Nanobody variants against an archaeal DUF424 protein

A histidine set among leucine, isoleucine and valine side chains is the most distinctive residue of this site. The target is a DUF424 domain-containing protein from Candidatus Woesearchaeota, possibly one domain of it, and the binder is a nanobody. All structures and binding effects here are computed, and none has been tested experimentally.

Target sequence: MRLTKKELPGKRLLVTAIDAALAGRSFEEDDKVLDFSAGFFAGADATPDEIIAAVKLAHHAIVAGEKTIALVEEKIGLSSVKKIDGIPYAILVEA

Starting nanobody: DVQLVESGGGLVQPGGSLRLSCAASGRTISSYGMGWFRQAPGKAREFVVAINWYGETHDAVSLEGRFTISRDNAKNTVYLQINSLRPEDTAVYYCASGDISFDPDGAAVRVLEYWGQGTLVTVSS

Backbone model:
């Protein structure tokens, strides 16, 4: 699993957590796009514990891929999981 | 359900200006990325400008800053201001919503989930 963390103005945290197989790839279904081709996903391999710790701290997160979604759903819970081109993803926004 | 409805298209003269609106329902736009795309006849759809969830904007360099996105969170609406209109700006303009992030190195993480039906802008003398 790949993890990218970005600190934004005001000490807000943006997190991206994806299955390693999705890194550098883009997926399209009809007009919908799921795009991980940016060098931003050249982040680090991460353990399940590192993924969960980061997602819990995030002000805004995207999680994608069957392995990553299953992990986050088990440990944190997810209310809305969608698919684009068969790839499961969720956008987590702070209320 | 998320719906995006564009409006404000029409016939304009070269050198003129136009403001398009995209009213969103079923999603609070201040929590997501919003963007404008366009498709000219016989061409692929192309990126115009976007705003991410924390208010940072990014436009296509080829458009020379003539296109500006803004949002009104109280109305749940994004706008596209188009200045110095040229005949090549003739296209159907689409609003889109998802998760848009801008990388300082010029790359973006993008999820495009929802699209409007489009509004036509025609620029002719």
């Amino acid at each position: 699993m790949r993890l990218t963390k970005k600190e934004l103005p005001g000490k807000r945290l943006l997190v991206t957590a994806i299955d390693a197989a999705l890194a550098g790839r883009s997926f399209e279904e009809d007009d919908k796009v799921l795009d991980f081709s940016a060098g931003f996903f050249a982040g680090a391999d991460a353990t399940p514990d590192e993924i969960i710790a980061a997602v819990k701290l995030a002000h805004h997160a995207i999680v994608a891929g069957e392995k990553t979604i299953a992990l986050v759903e088990e440990k944190i819970g997810l209310s809305s999981v969608k698919k684009i081109d068969g790839i499961p993803y969720a956008i987590l926004v702070e209320a | 359900d998320v719906q995006l409805v564009e409006s404000g298209g029409g016939l304009v003269q070269p050198g003129g200006s136009l403001r398009l609106s995209c009213a969103a329902s079923g999603r609070t736009i201040s929590s997501y990325g919003m963007g404008w795309f366009r498709q000219a006849p016989g061409k692929a759809r192309e990126f115009v400008v976007a705003i991410n969830w924390y208010g940072e904007t990014h436009d296509a360099v080829s458009l020379e800053g003539r296109f500006t996105i803004s949002r009104d969170n109280a109305k749940n609406t994004v706008y596209l201001q188009i200045n110095s209109l040229r005949p090549e700006d003739t296209a159907v303009y689409y609003c889109a919503s998802g998760d848009i992030s801008f990388d300082p190195d010029g790359a973006a993480v993008r999820v495009l989930e929802y699209w409007g039906q489009g509004t036509l802008v025609t620029v002719s003398s």

Numbering runs sequentially along each chain, without an antibody scheme. At the start, the binder's CDR1 lies against target Ile91 and Val93, and CDR2 meets target Leu8 and that histidine, His60. CDR3 pairs its backbone with the target strand spanning Val33 to Asp35. Each variant is made from, and compared with, the parent sequence, meaning the best design up to that point. Mutations are always in the binder.

1. Tyr32 to Met in CDR1, with Tyr54 to Phe in CDR2, makes the nanobody much less likely to bind, by the model. Phe54 keeps the contact with target Leu8. Met32, however, gives up the tyrosine's hold on target Ile91 and Val93, and neighboring binder Ser31 also leaves Val93. The flexible methionine is probably a poor substitute for a broad ring on this nonpolar patch.

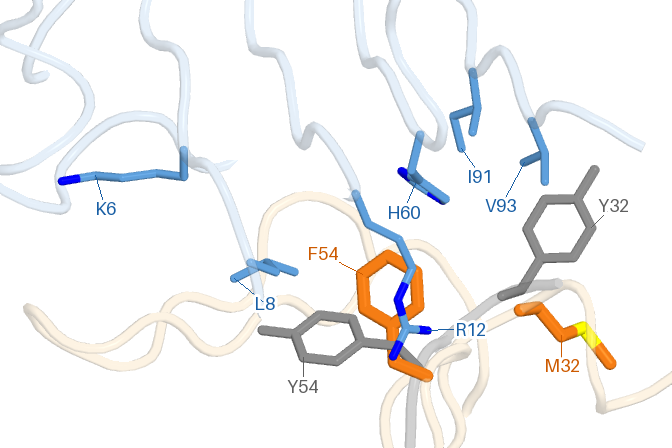
Tyr54 to Phe and Tyr32 to Met near target Leu8, Ile91 and Val93, with old side chains gray, new ones orange and target residues blue. Throughout, dashed lines are the polar contacts of just the one model drawn; the discussion ignores those that don't recur across predictions.

2. Tyr54 to Leu and, in CDR3, Asp99 to Leu lower the predicted chance of binding. Leu54 retains target Leu8 and adds Arg12, while Leu99 trades target His60 and Ile91 for Ile62. Binder Ser31 gains a backbone hydrogen bond to His60, but CDR1 loses contacts with target Val93 and Ile91, which may outweigh the gains.

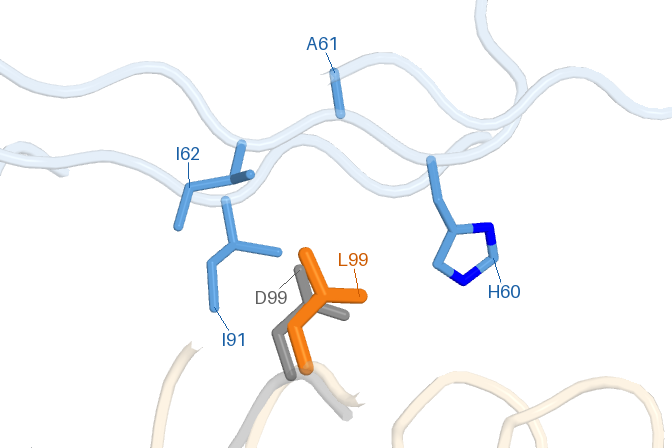
Asp99 to Leu beside target His60, Ile62 and Ile91.

3. With Val111 to Ile and Leu112 to Ile, both in CDR3, the model finds binding more likely. Position 111 still meets target Leu34, Ile62, Tyr89 and Ile91, and position 112 keeps its backbone hydrogen bond to target Val33. Binder Asp99 gains target Ile62, while binder Asp103 leaves target Phe40. An extra carbon at 111 may fill the nonpolar cluster better, and a beta-branched residue at 112 may suit strand pairing. This variant becomes the parent sequence.

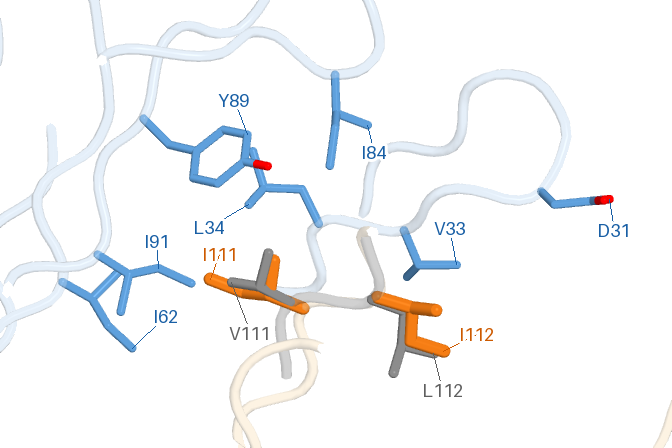
Val111 to Ile and Leu112 to Ile among target Val33, Leu34, Ile62, Tyr89 and Ile91.

4. Tyr32 to Asp, combined with Ile112 back to Leu, is predicted to be far less likely to bind. Leu112 preserves the pairing with target Val33, but Asp32 holds neither target Ile91 nor Val93. The binder also loses contacts from Ser31 to Val93, Ile111 to target Ile62 and Tyr114 to target Lys82. Since the starting design accommodated Leu112, replacing the ring with a short, charged group is the likelier cause.

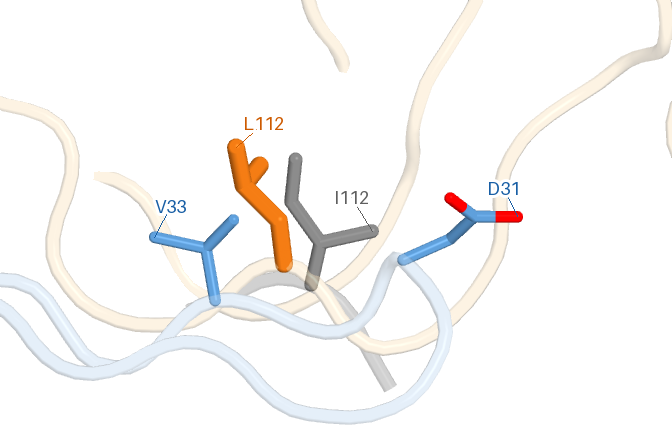
Ile112 to Leu next to target Asp31 and Val33.

5. Asp99 to Lys and Ile111 back to Val sharply reduce the modeled likelihood of binding. Lys99 keeps the aspartate's contacts, including a hydrogen bond to target His60 present in the parent sequence. Val111 retains target Leu34 and Ile62 but loses Tyr89 and Ile91, and CDR1 slips off target Val93. Valine reached all four partners in the starting design, so the longer, oppositely charged lysine may be disturbing its surroundings.

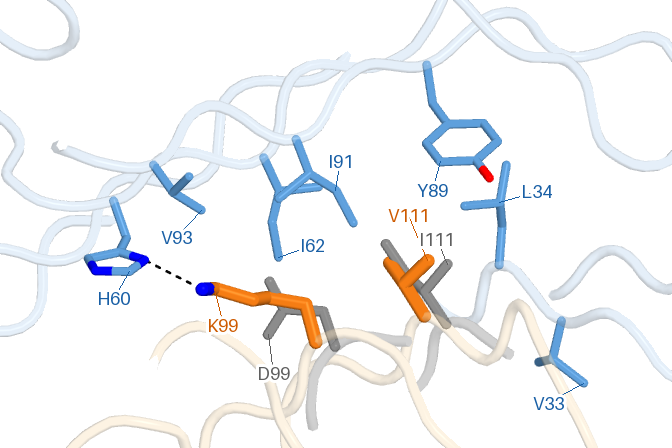
Ile111 to Val and Asp99 to Lys near target Leu34, His60, Ile62, Tyr89 and Ile91.

6. The variant with Trp53 to Ser in CDR2 and Val109 to Arg in CDR3 is less likely to bind, according to the model. Ser53 hydrogen-bonds to target His60 but no longer covers Leu8, Arg12 and His60 as the tryptophan did. Arg109 stays against target Phe40 and Phe41, and binder Tyr114 loses its bond to target Lys82. One polar contact probably cannot replace a large aromatic surface.

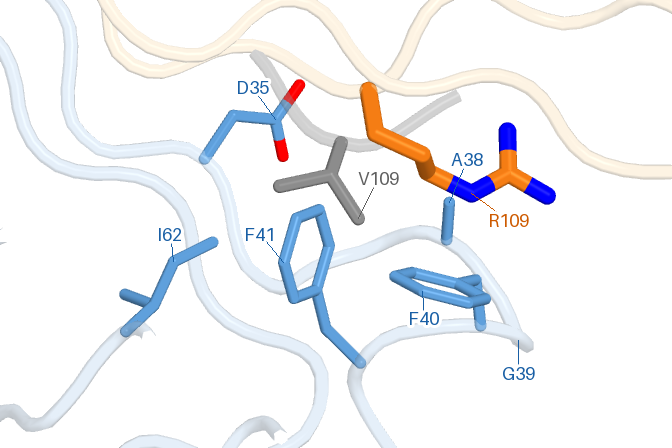
Val109 to Arg near target Phe40 and Phe41.

7. Tyr54 to Phe, with Tyr114 to Pro at the end of CDR3, makes binding far less likely in the model. No reliable arrangement of the complex emerges, so new contacts cannot be assigned. Phe54 still reached target Leu8 in variant 1, which casts suspicion on the proline. It cannot make Tyr114's hydrogen bond to target Lys82, and its constrained backbone may distort the loop.

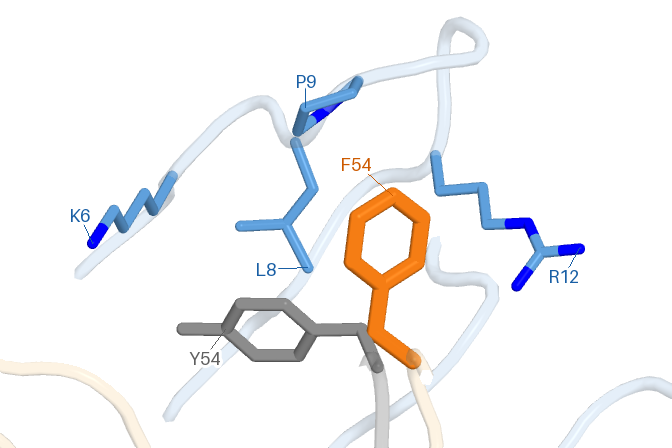
Tyr54 to Phe with target Leu8, Pro9 and Arg12.

8. Tyr54 to Asn and Asp103 to Gln, the latter in CDR3, leave the predicted chance of binding about the same. Asn54 keeps target Leu8 and adds a hydrogen bond to Arg12. Gln103 rests against target Lys6 and Phe40, where the aspartate only grazed Lys6. The added contacts bring no clear benefit, though position 54 seems able to do without a ring. The parent sequence stays.

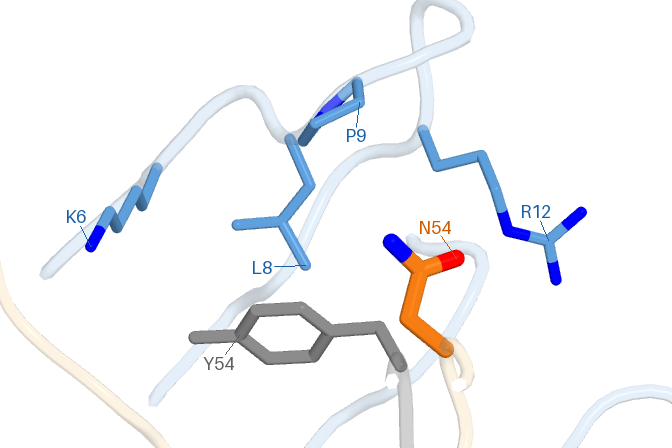
Tyr54 to Asn beside target Leu8 and Arg12.

9. The model rates Asp99 to Tyr with Ala108 to Phe, both in CDR3, as less likely to bind. Tyr99 keeps the hydrogen bond to target His60 and the contacts with Ile62 and Ile91, and adds Leu14. Phe108 finds no lasting partner, where alanine just brushed target Ala38. The contacts do not explain the decline, although crowding at 99 or an exposed ring at 108 could contribute.

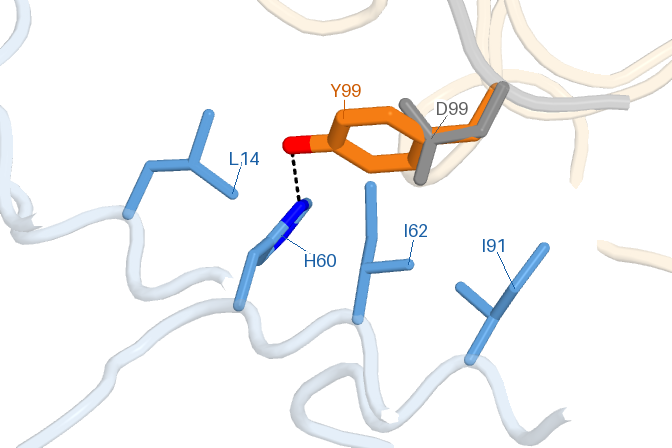
Asp99 to Tyr among target Leu14, His60, Ile62 and Ile91.

10. Phe102 to Leu and Val109 to Leu, both in CDR3, raise the modeled likelihood of binding. Phe102 has no consistent partner in the parent sequence, whereas Leu102 reaches target Leu14 and Phe40. Leu109 gives up the valine's contacts with target Phe40 and Phe41, while binder Asp103 and Arg110 settle against target Ala38 and Asp35, respectively. The loop appears to fit this nonpolar area in a new way. Both mutations pass into the parent sequence.

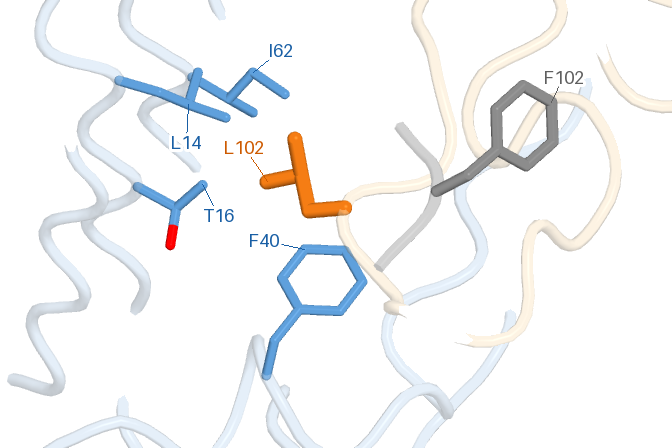
Phe102 to Leu near target Leu14 and Phe40, with the old binder laid onto the new pose.

11. Asp99 to Asn together with Arg110 to Trp in CDR3 is less likely to bind, by the model. Asn99 retains the hydrogen bond to target His60 but loses Ile91. Trp110 keeps the backbone bond to target Asp35 and spreads across Leu14, Phe40, Phe41 and Ile62, giving up the salt bridge to Asp35. The added nonpolar contact does not rescue the pair, and either lost charge could matter.

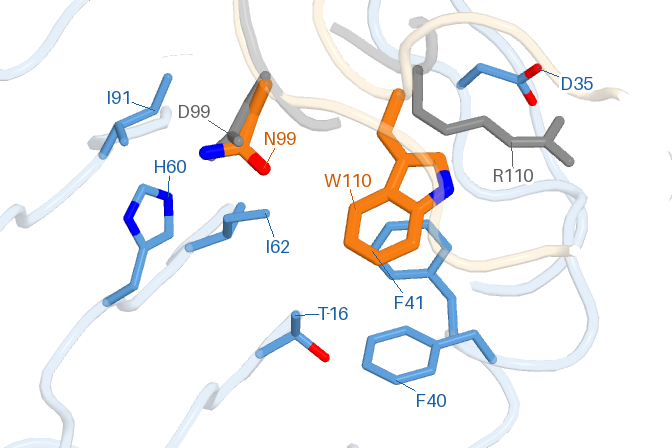
Arg110 to Trp and Asp99 to Asn near target Asp35, Phe40, Phe41 and His60.

12. Pro104 to Asp and Ala107 to Gly, in the middle of CDR3, give a variant that the model considers more likely to bind. Neither position holds the target before or after. Binder Ile100 now meets target Leu14 and Ile62, and binder Asp105 meets target Ala38, while binder Trp53 and Leu102 leave Leu14 and Asp103 leaves Ala38. Greater backbone freedom plausibly lets the loop settle differently. The parent sequence takes both mutations.

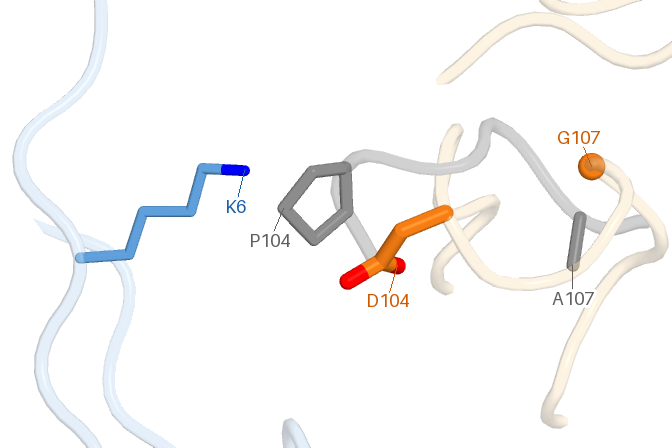
Pro104 to Asp and Ala107 to Gly, with target Lys6.

13. Predicted binding becomes much less likely with Asp99 to Leu and Ile112 to Tyr. Tyr112 maintains the pairing with target Val33, but Leu99 loses target His60, as in variant 2. Binder Ile100 leaves target Leu14 and Ile62, and binder Leu102 leaves target Phe40. New contacts form with target Pro9, Leu14 and Phe41, but apparently do not make up for the disturbed CDR3.

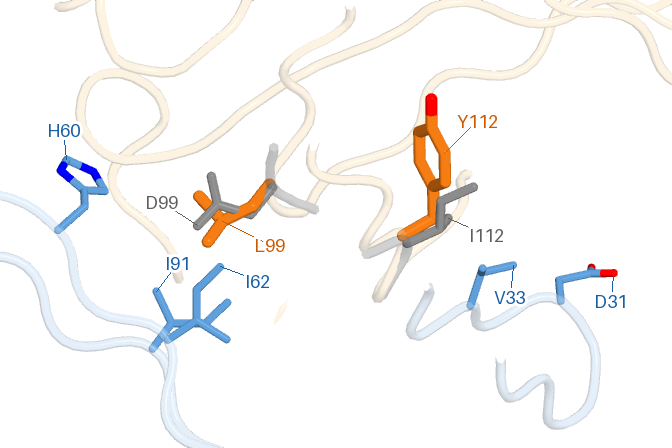
Asp99 to Leu and Ile112 to Tyr near target Val33, His60, Ile62 and Ile91.

14. Ser31 to Ile in CDR1 and Tyr54 to Met reduce the chance of binding in the model. Ile31 still touches target Val93, and Met54 still touches target Leu8. Binder Ile100 even adds target Phe41, so the contacts offer no explanation for the drop.

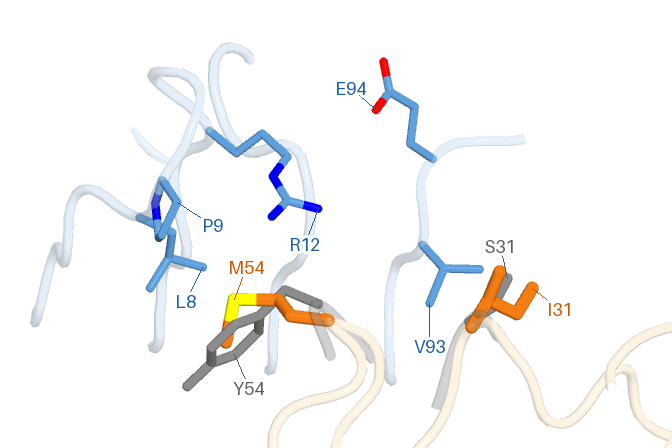
Tyr54 to Met and Ser31 to Ile beside target Leu8 and Val93.

15. Ser31 to Arg with Ile111 to Ala is far less likely to bind, by the model. Arg31 keeps target Val93, adds Ala95 and hydrogen-bonds to the Glu94 backbone. Ala111 only skims target Leu34 and Ile62, which isoleucine held, and binder Asp99 and Ile100 also lose Ile62. Shrinking this side chain probably leaves a gap at the center that gains at the edge cannot offset.

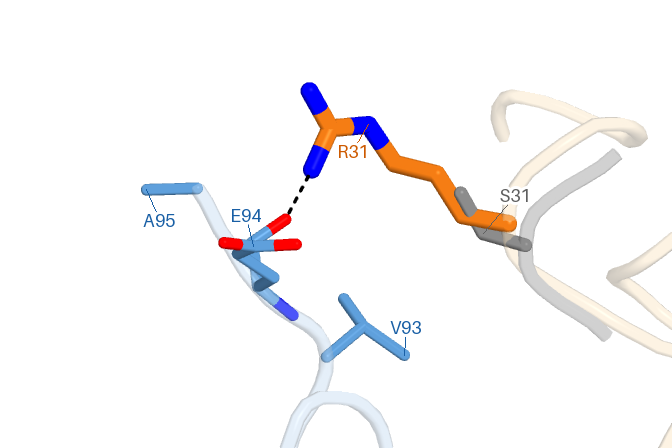
Ser31 to Arg near target Val93, Glu94 and Ala95.

16. Ser31 to Thr and Arg110 to Ser make little difference to the predicted chance of binding. Thr31 retains target Val93. Ser110 loses the salt bridge to target Asp35 but keeps the backbone bond and the contact with Phe41. Binder Leu102 gains target Phe41, and binder Ile111 regains target Tyr89. The salt bridge thus looks dispensable, which points toward Asn99 or the tryptophan's bulk in variant 11. The parent sequence is retained.

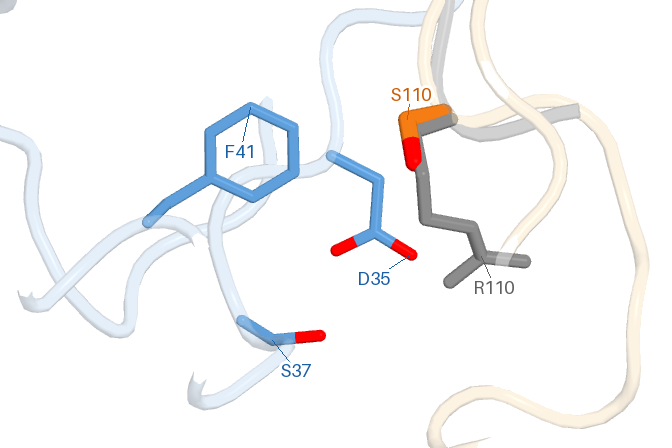
Arg110 to Ser beside target Asp35 and Phe41.

17. With Trp53 to Thr and Asp99 to His, the nanobody is modeled as less likely to bind. Thr53 loses target Leu8, Arg12 and His60, and His99 keeps only target Ile91. The binder shifts, with CDR1 leaving target Ile91 and Val93 while binder Tyr54 and Leu102 find new partners. Losing both contacts with His60 may be what lets it move.

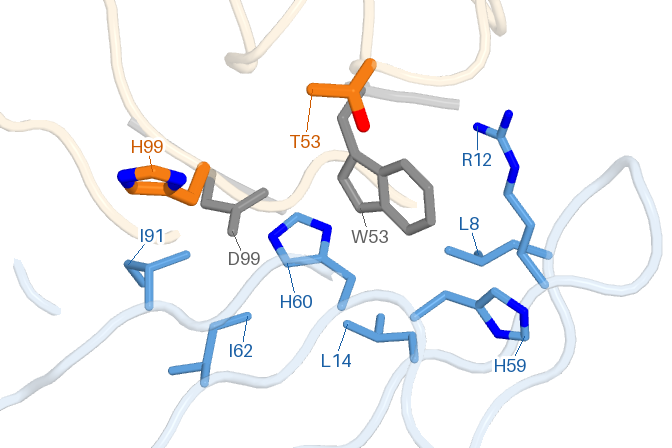
Asp99 to His and Trp53 to Thr near target Leu8, Arg12, His60 and Ile91.

The best design overall is variant 12, which carries Phe102 to Leu, Pro104 to Asp, Ala107 to Gly, Val109 to Leu, Val111 to Ile and Leu112 to Ile. The model finds it much more likely to bind than the starting nanobody and is confident in its interface.

Final nanobody: DVQLVESGGGLVQPGGSLRLSCAASGRTISSYGMGWFRQAPGKAREFVVAINWYGETHDAVSLEGRFTISRDNAKNTVYLQINSLRPEDTAVYYCASGDISLDDDGGALRIIEYWGQGTLVTVSS

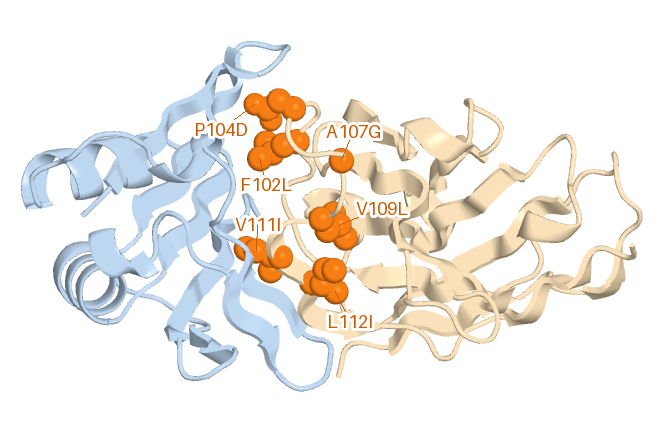
The final complex, with the target pale blue, the binder pale orange and side chains that differ from the start as orange spheres.

Because mutations came in pairs, the preferences at single positions are inferences. The predictions favor a CDR3 that pairs its backbone with target Val33 and Asp35 and presses nonpolar side chains into the adjoining surface. Binder Ile111 covers target Leu34 and Ile62, with Ile112 beside it on the strand. Binder Ile100 and Leu102 reach target Leu14, Ile62 and Phe40, apparently helped by a flexible loop tip.

Around target His60, the predictions favor a large aromatic residue at binder position 53 and aspartate at 99. Every variant replacing that aspartate fares worse, even when the hydrogen bond survives. Binder Tyr32 supplies a ring for target Ile91 and Val93, while binder Glu113 and Tyr114 provide polar partners for target Lys82.

There appears to be room for Thr at binder position 31, Asn at 54, Gln at 103 and Ser at 110. The predictions argue against losing the rings at 32 or 53, shrinking 111 to alanine, placing proline at 114, or adding bulk merely to gain contacts.